# Changing a minibinder against TrmK

The target is TrmK, a tRNA (adenine(22)-N(1))-methyltransferase from Peptostreptococcaceae, possibly just one domain of it. Its site combines β-strands with neighbouring helices and loops.

Target sequence: LLEANKEVAHSVEKLILQPMQAQEELRRYLLNNGYEILNECLEKEDFRLYEIIEARYTGKNTTVDDEINYEVSQKLIENKDELLEEFIDNKIKKYNNIIEKLGDKNSEAVIFKRNLANEKIEKLKNLI

Starting binder, 63 residues: MSLRERWRRYRRAAERGEPSLDPDEAARAAAEILADLPGEPVTVFVERDPDDGGPPAAAIVVR

In silico complex, binder last:
Amino acid sequence: LLEANKEVAHSVEKLILQPMQAQEELRRYLLNNGYEILNECLEKEDFRLYEIIEARYTGKNTTVDDEINYEVSQKLIENKDELLEEFIDNKIKKYNNIIEKLGDKNSEAVIFKRNLANEKIEKLKNLI
Amino acid sequence: MSLRERWRRYRRAAERGEPSLDPDEAARAAAEILADLPGEPVTVFVERDPDDGGPPAAAIVVR
Repeated sequence: LLEANKEVAHSVEKLILQPMQAQEELRRYLLNNGYEILNECLEKEDFRLYEIIEARYTGKNTTVDDEINYEVSQKLIENKDELLEEFIDNKIKKYNNIIEKLGDKNSEAVIFKRNLANEKIEKLKNLI
Repeated sequence: MSLRERWRRYRRAAERGEPSLDPDEAARAAAEILADLPGEPVTVFVERDPDDGGPPAAAIVVR
């Protein structure tokens, strides 16, 4: 059943997707499973930002230019989406909150998490 | 028409029930495949005629 459904799904013209969460995982799935991301945009509703993804099956796996592009789509950057700065600022705020909750603890796991969050913040700042 | 404008049109059409309530089998299949992702809902519109001003061919929430 799933295999027959996959063949039909691969024949559709385009999908326009609004993931509610796990947007990075969705992008990884699409690119690893033969989909091309054709475009993206941001939409704002009730003070929340939503990511809209246009994708098409091509049968070819691809990847992103930088791992940060799984979190902040290259299409949003290329389009200079009017909500892009707010979107990135919200992500930076989330990583800063993670660093704050880690506090001054110094276990190997905490050090790793803090360094990763700081690296993400620096990459995000360079996008705007 | 921009992606944002098409999304807004499709969302309004879906809220009014304007696409067929029998989603295209292809859209359902795509949604079932995407449901293998970890437990997060995704709204999916199937688009076949982006320039016709009409509703999407199908609309699905994948859970």

All structures and binding outcomes here are computational predictions, not observations. Each round alters the working design, the best binder so far. Changed residues always belong to the binder, and their contact partners to the target.

## Round 1

Problem: Arg6 forms a salt bridge with target Glu54, and Leu37 rests against Leu26 and Tyr29. Determine whether predicted binding rises after R6W/L37Q.

Solution: No, it falls sharply. No reliable pose emerges, perhaps because a charge pair and a hydrophobic contact vanish together.

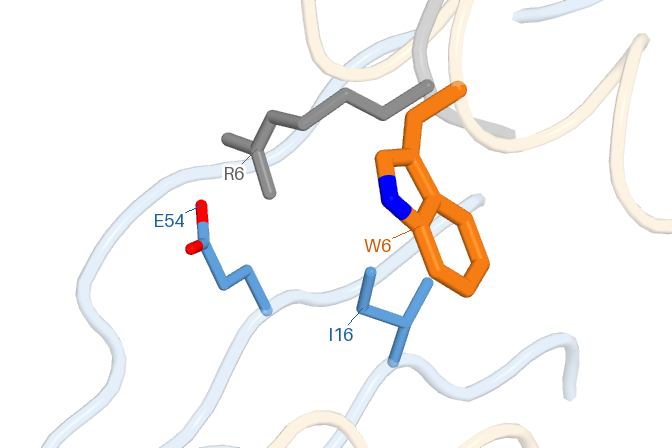
R6W beside target Ile16 and Glu54, with the old side chain gray, the new one orange and target residues blue. These views use one predicted model apiece and draw its polar contacts as dashes; only those that persist from model to model count as bonds in the text.

## Round 2

Problem: Arg11 pairs with target Glu45, Ala30 grazes Leu15, Ile33 touches Tyr29, and Glu47 contacts Lys14 and Ile16. Is R11Y/A30S/I33L/E47N predicted to at least match the working design?

Solution: No, it falls far short. Its placement is uncertain, so contacts cannot identify the cause.

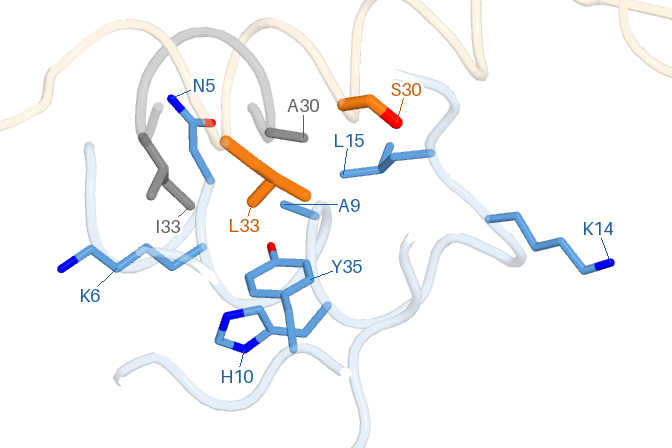
I33L/A30S overlaid on the earlier pose, near target Ala9, Leu15 and Tyr35.

## Round 3

Problem: Leu37, ending the second helix, touches target Leu26 and Tyr29; loop residue Glu40 touches Gln21. What does L37A/E40P do to predicted binding?

Solution: It becomes stronger, and both changes are kept. Ala37 retains Tyr29, Pro40's backbone hydrogen-bonds to Gln21, and binder Trp7 gains a hydrogen bond to Gln18. Proline may steady the loop.

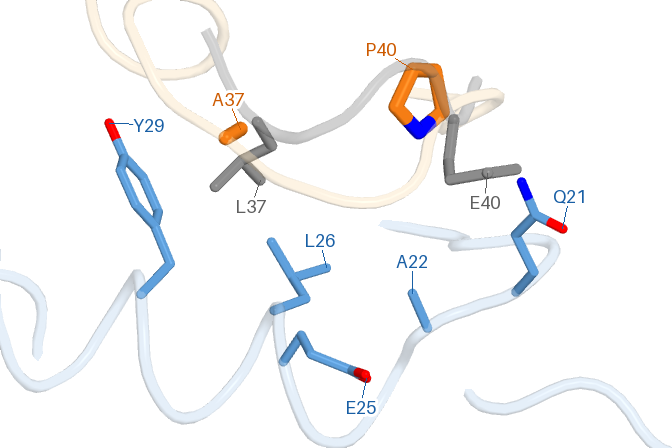
L37A/E40P with target Gln21, Leu26 and Tyr29.

## Round 4

Problem: Ala29 now lacks a steady partner, while strand residue Val42 sits against target Leu17 and Pro19. Does A29K/V42N cost any predicted binding?

Solution: Yes, it weakens. Lys29 pairs with Glu13, and Asn42 contacts Gln18 and Met20, but these gains apparently cannot replace valine's nonpolar packing and other lost contacts.

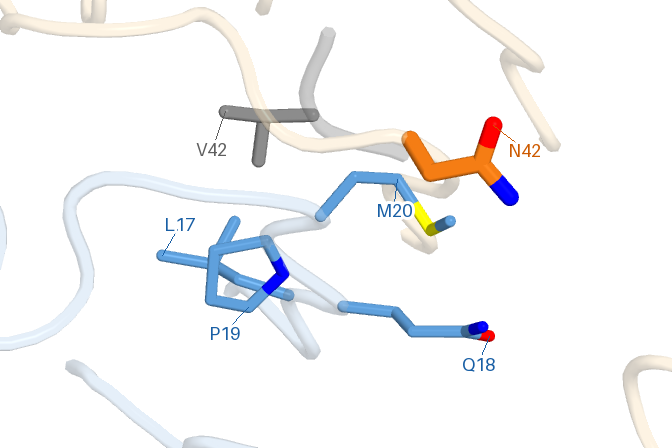
V42N with target Leu17, Gln18, Pro19 and Met20.

## Round 5

Problem: Arg6 and Glu47 form salt bridges with target Glu54 and Lys14, respectively; Asp24 and Ala29 have no lasting contacts. Determine whether predicted binding rises after R6F/D24A/A29V/E47S.

Solution: No, it drops steeply, leaving no dependable pose. Removing both bridges is a plausible cause.

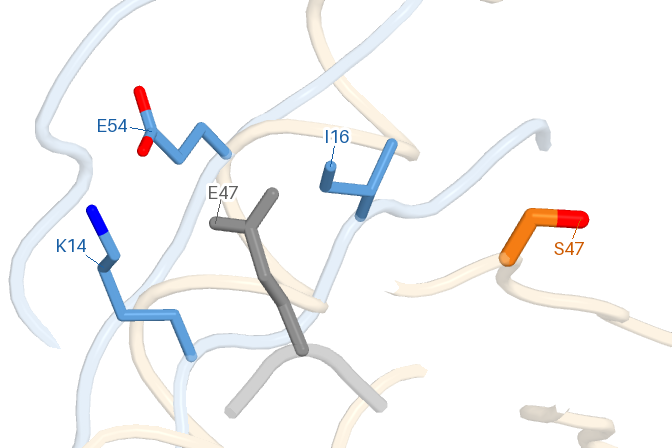
E47S overlaid on the earlier pose, near target Lys14, Ile16 and Glu54.

## Round 6

Problem: Arg4 pairs with target Glu43 and Asp81, Ile33 touches Tyr35, Pro38 meets Glu25 and Tyr29, and Arg28 has no regular partner. Can R4Y/R28D/I33W/P38I equal the working design's predicted binding?

Solution: No, it misses widely and cannot be placed reliably. Lost charge pairing and added bulk may both contribute.

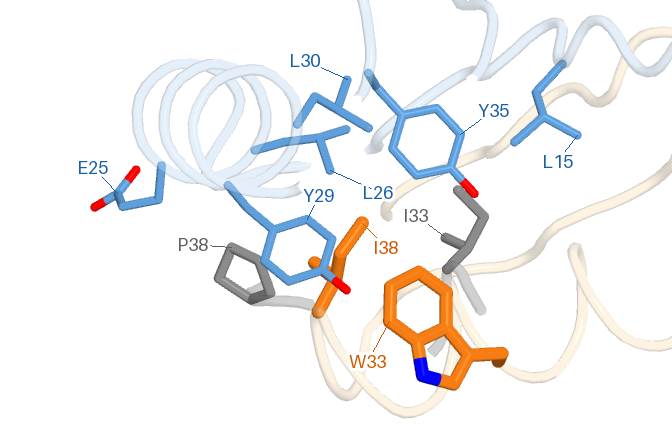
I33W/P38I overlaid on the earlier pose, near target Glu25, Tyr29 and Tyr35.

## Round 7

Problem: Ile33 touches target Tyr35, and strand residue Val44 lies against Leu15 and Leu17. How does I33V/V44W affect predicted binding?

Solution: It becomes much weaker. Both positions keep those partners, but binder Pro40 loses its hydrogen bond and Glu47 its salt bridge. Bulky tryptophan may displace the strand.

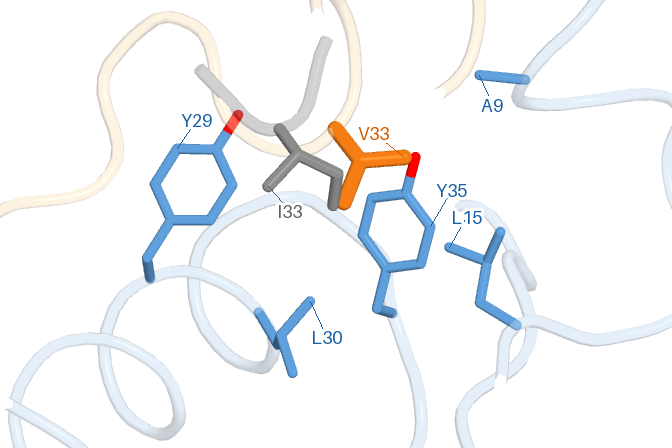
I33V with target Leu15, Tyr29 and Tyr35.

## Round 8

Problem: In the first helix, Arg4 pairs with target Glu43 and Asp81, and Arg6 with Glu54. Does R4P/R6E sacrifice predicted binding?

Solution: Yes, a great deal, and no trustworthy pose remains. Proline may distort the helix, while Glu6 would likely repel Glu54.

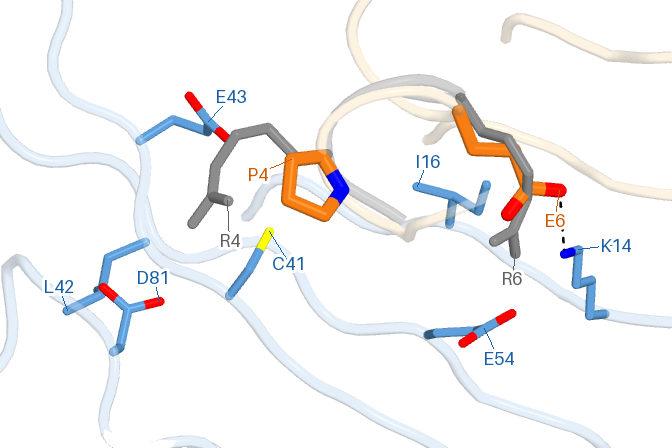
R4P/R6E with target Glu43, Glu54 and Asp81.

## Round 9

Problem: Besides its salt bridges, Arg4 hydrogen-bonds to target Leu42's backbone; Gly39 brushes Gln21 and Ala22. Determine whether predicted binding rises after R4F/G39S.

Solution: No, it falls. Phe4 leans on Glu43, and Ser39 reaches Ala22 and Leu26, probably too little to replace arginine's polar bonds.

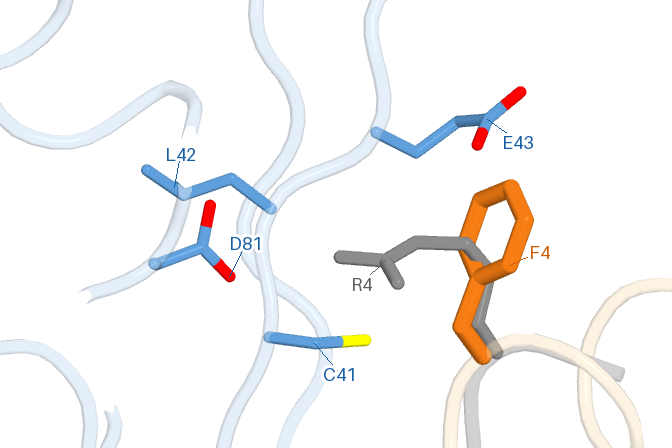
R4F with target Leu42, Glu43 and Asp81.

## Round 10

Problem: Trp7 contacts target Ile16, Gln18, Glu43 and Ile52. Ile33 touches Tyr35, Pro38 meets Glu25 and Tyr29, and Gly39 skims Gln21 and Ala22. Does W7Y/I33V/P38G/G39I reach the working design's predicted strength?

Solution: Yes, and surpasses it, so all four carry forward. Tyr7 preserves the Gln18 hydrogen bond, Val33 meets Asn5 and Lys6, Gly38 disengages, and Ile39 covers Glu25 and Leu26. Better packing against the target's helices may explain the gain.

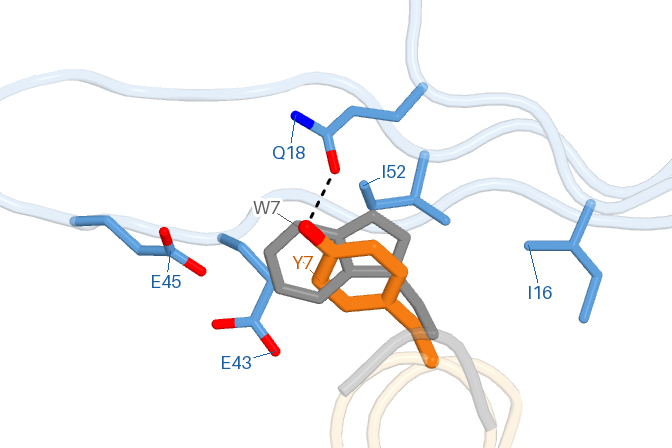
W7Y with target Gln18, Glu43 and Ile52.

## Round 11

Problem: Tyr10 and Glu47 both touch target Ile16, and Glu47 makes backbone hydrogen bonds with Glu13 and Lys14. What consequence does Y10E/E47D have for predicted binding?

Solution: It weakens greatly, with no clear pose. Smaller, charged side chains probably cover hydrophobic Ile16 poorly.

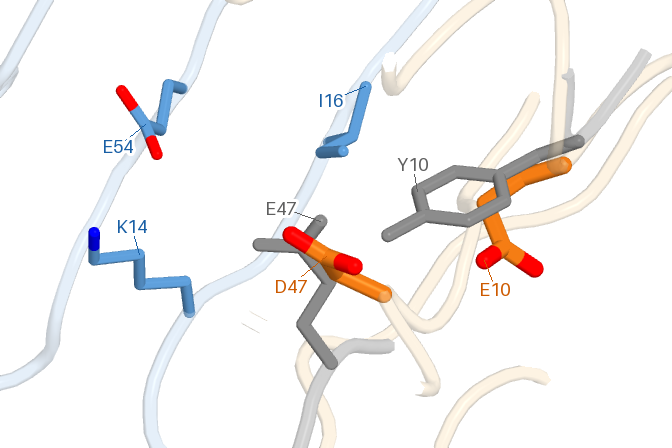
Y10E/E47D with target Lys14, Ile16 and Glu54.

## Round 12

Problem: Thr43 pairs backbones with target Gln18, while terminal Arg63 has no stable contact. Does T43P/R63P carry a predicted binding cost?

Solution: Yes, binding declines. Pro43 keeps a backbone bond to Gln18, but proline lacks an amide hydrogen and likely suits the strand poorly.

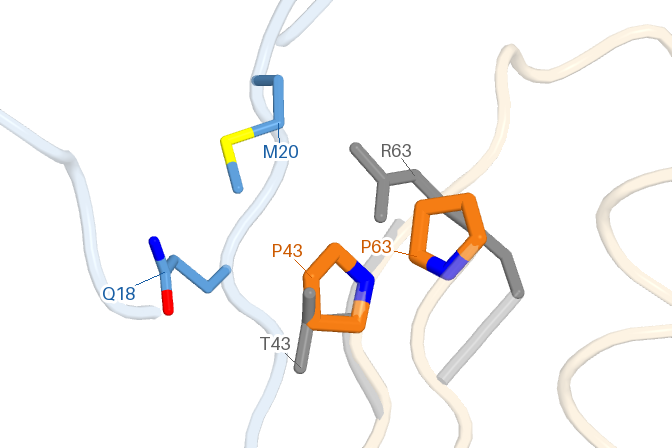
T43P/R63P with target Gln18 and Met20.

## Round 13

Problem: Arg11 pairs with target Glu45, Asp36 touches Leu2, Ile39 covers Glu25 and Leu26, and Arg48 grazes Ser11 through Glu13. Determine whether predicted binding rises after R11K/D36I/I39S/R48L.

Solution: No, it plunges. Lys11 keeps the bridge, Ile36 meets Tyr29, and Leu48 touches Ser11 and Val12. However, Ser39 disengages and binder Ala29 and Ala30 lose contacts, suggesting a shifted second helix.

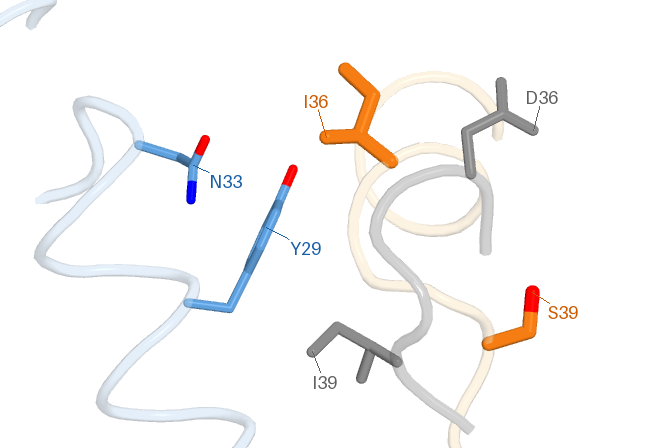
D36I/I39S near target Tyr29 and Asn33, with the old binder overlaid on the new pose.

## Round 14

Problem: Ala30 touches target Leu15, Val46 touches Val12, Glu47 pairs backbones with Glu13 and Lys14, and Arg48 makes only glancing contact. Is A30Q/V46P/E47L/R48E expected to bind at least as well as the working design?

Solution: No, it lags far behind. Gln30 hydrogen-bonds to Tyr35, but binder positions 46 to 48 detach and binder Ala58 bonds to Lys14 and Ile16, suggesting rearranged strand pairing.

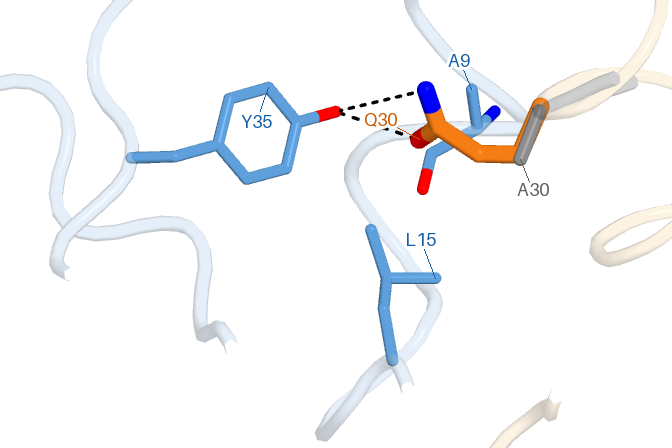
A30Q with target Ala9, Leu15 and Tyr35.

## Round 15

Problem: In the loop, Ile39 covers target Glu25 and Leu26, and Pro40 touches Gln21 and Ala22. How does predicted binding respond to I39P/P40F?

Solution: It becomes weaker. Phe40 takes over isoleucine's partners while Pro39 makes little contact. Binder Ala30 loses Leu15 and binder Leu34 loses Leu26, which may outweigh the new packing.

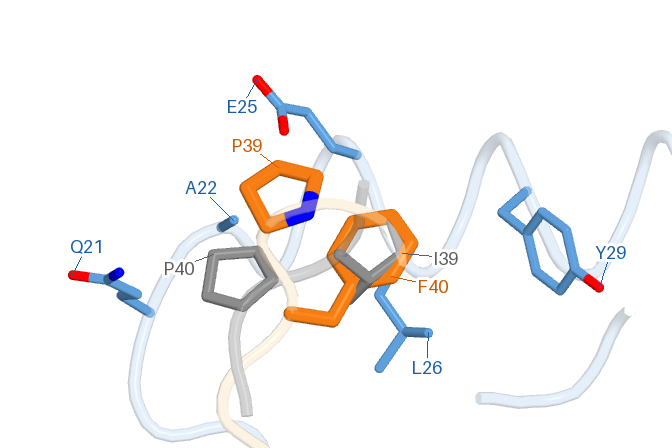
I39P/P40F with target Ala22, Glu25, Leu26 and Tyr29.

## Round 16

Problem: Binder Glu25 touches target Val8, and Glu47 holds the backbone of Glu13 and Lys14. Does E25D/E47R give up any predicted binding?

Solution: Yes, a large amount. Asp25 scarcely reaches Val8. Arg47 gains a salt bridge with Glu13 but loses the backbone bonds and approaches positive Lys14, probably a poor trade.

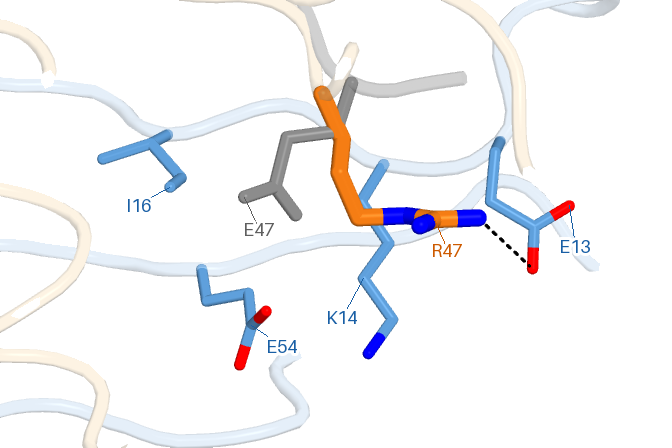
E47R with target Glu13, Lys14, Ile16 and Glu54.

## Round 17

Problem: Leu34 touches target Leu26 and Tyr29, Thr43 bonds to Gln18, and Val46 meets Val12, which Arg48 grazes. Determine whether predicted binding rises after L34F/T43M/V46L/R48K.

Solution: No, it falls heavily. Phe34 meets Leu15, Tyr29 and Leu30, Met43 keeps the backbone bond, Leu46 adds Leu15, and Lys48 brushes Glu13. These contacts do not readily explain the drop.

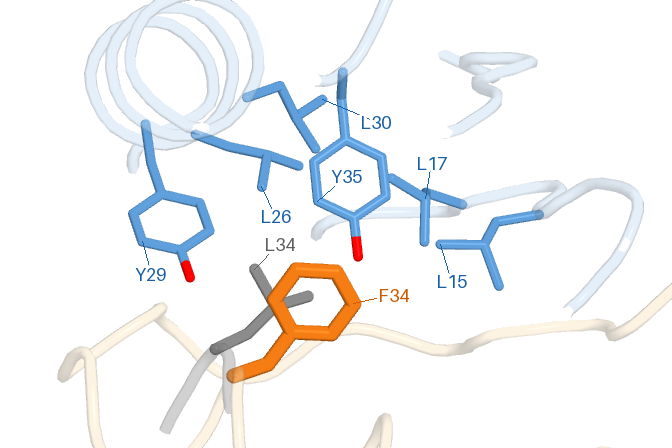
L34F with target Leu15, Leu26, Tyr29 and Leu30.

## Round 18

Problem: Loop residues Leu21 and Asp52 make no persistent target contact. Does L21P/D52S clear the bar of the working design's predicted binding?

Solution: Yes, it exceeds it, and both changes stay. Neither new residue engages the target, though binder Arg48 now settles against Val12. The effect may be indirect, through loop shape.

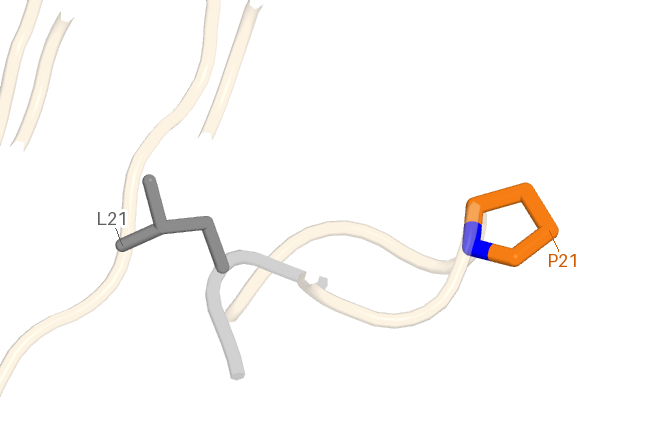
L21P, with the old binder overlaid on the new pose and no target residue near enough to draw.

## What this target wants

The best design combines W7Y/L21P/I33V/L37A/P38G/G39I/E40P/D52S and is predicted to bind far better than the start.

Final sequence: MSLRERYRRYRRAAERGEPSPDPDEAARAAAEVLADAGIPPVTVFVERDPDSGGPPAAAIVVR

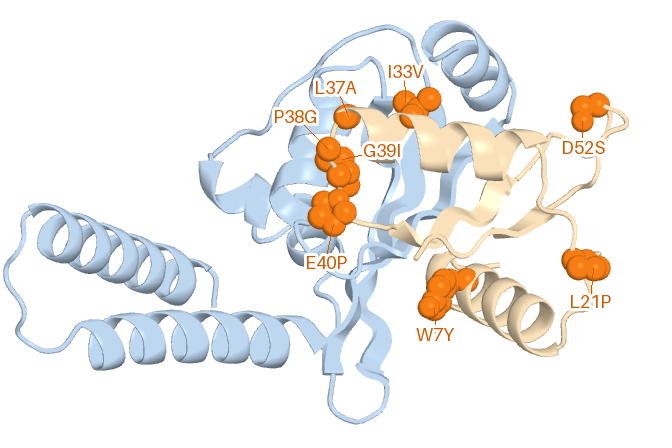
The final complex, with the target pale blue, the binder pale orange and side chains that differ from the start as orange spheres.

Because every round combines changes, preferences at single positions are inferences. On the binder's first helix, the predictions favor arginines at 4, 6 and 8, facing target Asp81, Glu54 and Glu43. Position 7 suits an aromatic that can hydrogen-bond to target Gln18, and position 10 a tyrosine over target Ile16.

They also favor a binder strand paired with the target's backbone through Thr43, Phe45 and Glu47, with compact valines at 42, 44 and 46. Against the target's helices, they favor small to medium nonpolar binder residues: Ala30, Val33, Leu34, Ala37 and Ile39, followed by Pro40.

The predictions argue against removing binder Arg4, Arg6 or Ile39, putting proline in the strand, or exchanging its valines for polar or bulky residues. Every variant that replaces Glu47 is predicted to bind far worse, even though that residue lies near the like-charged target Glu54.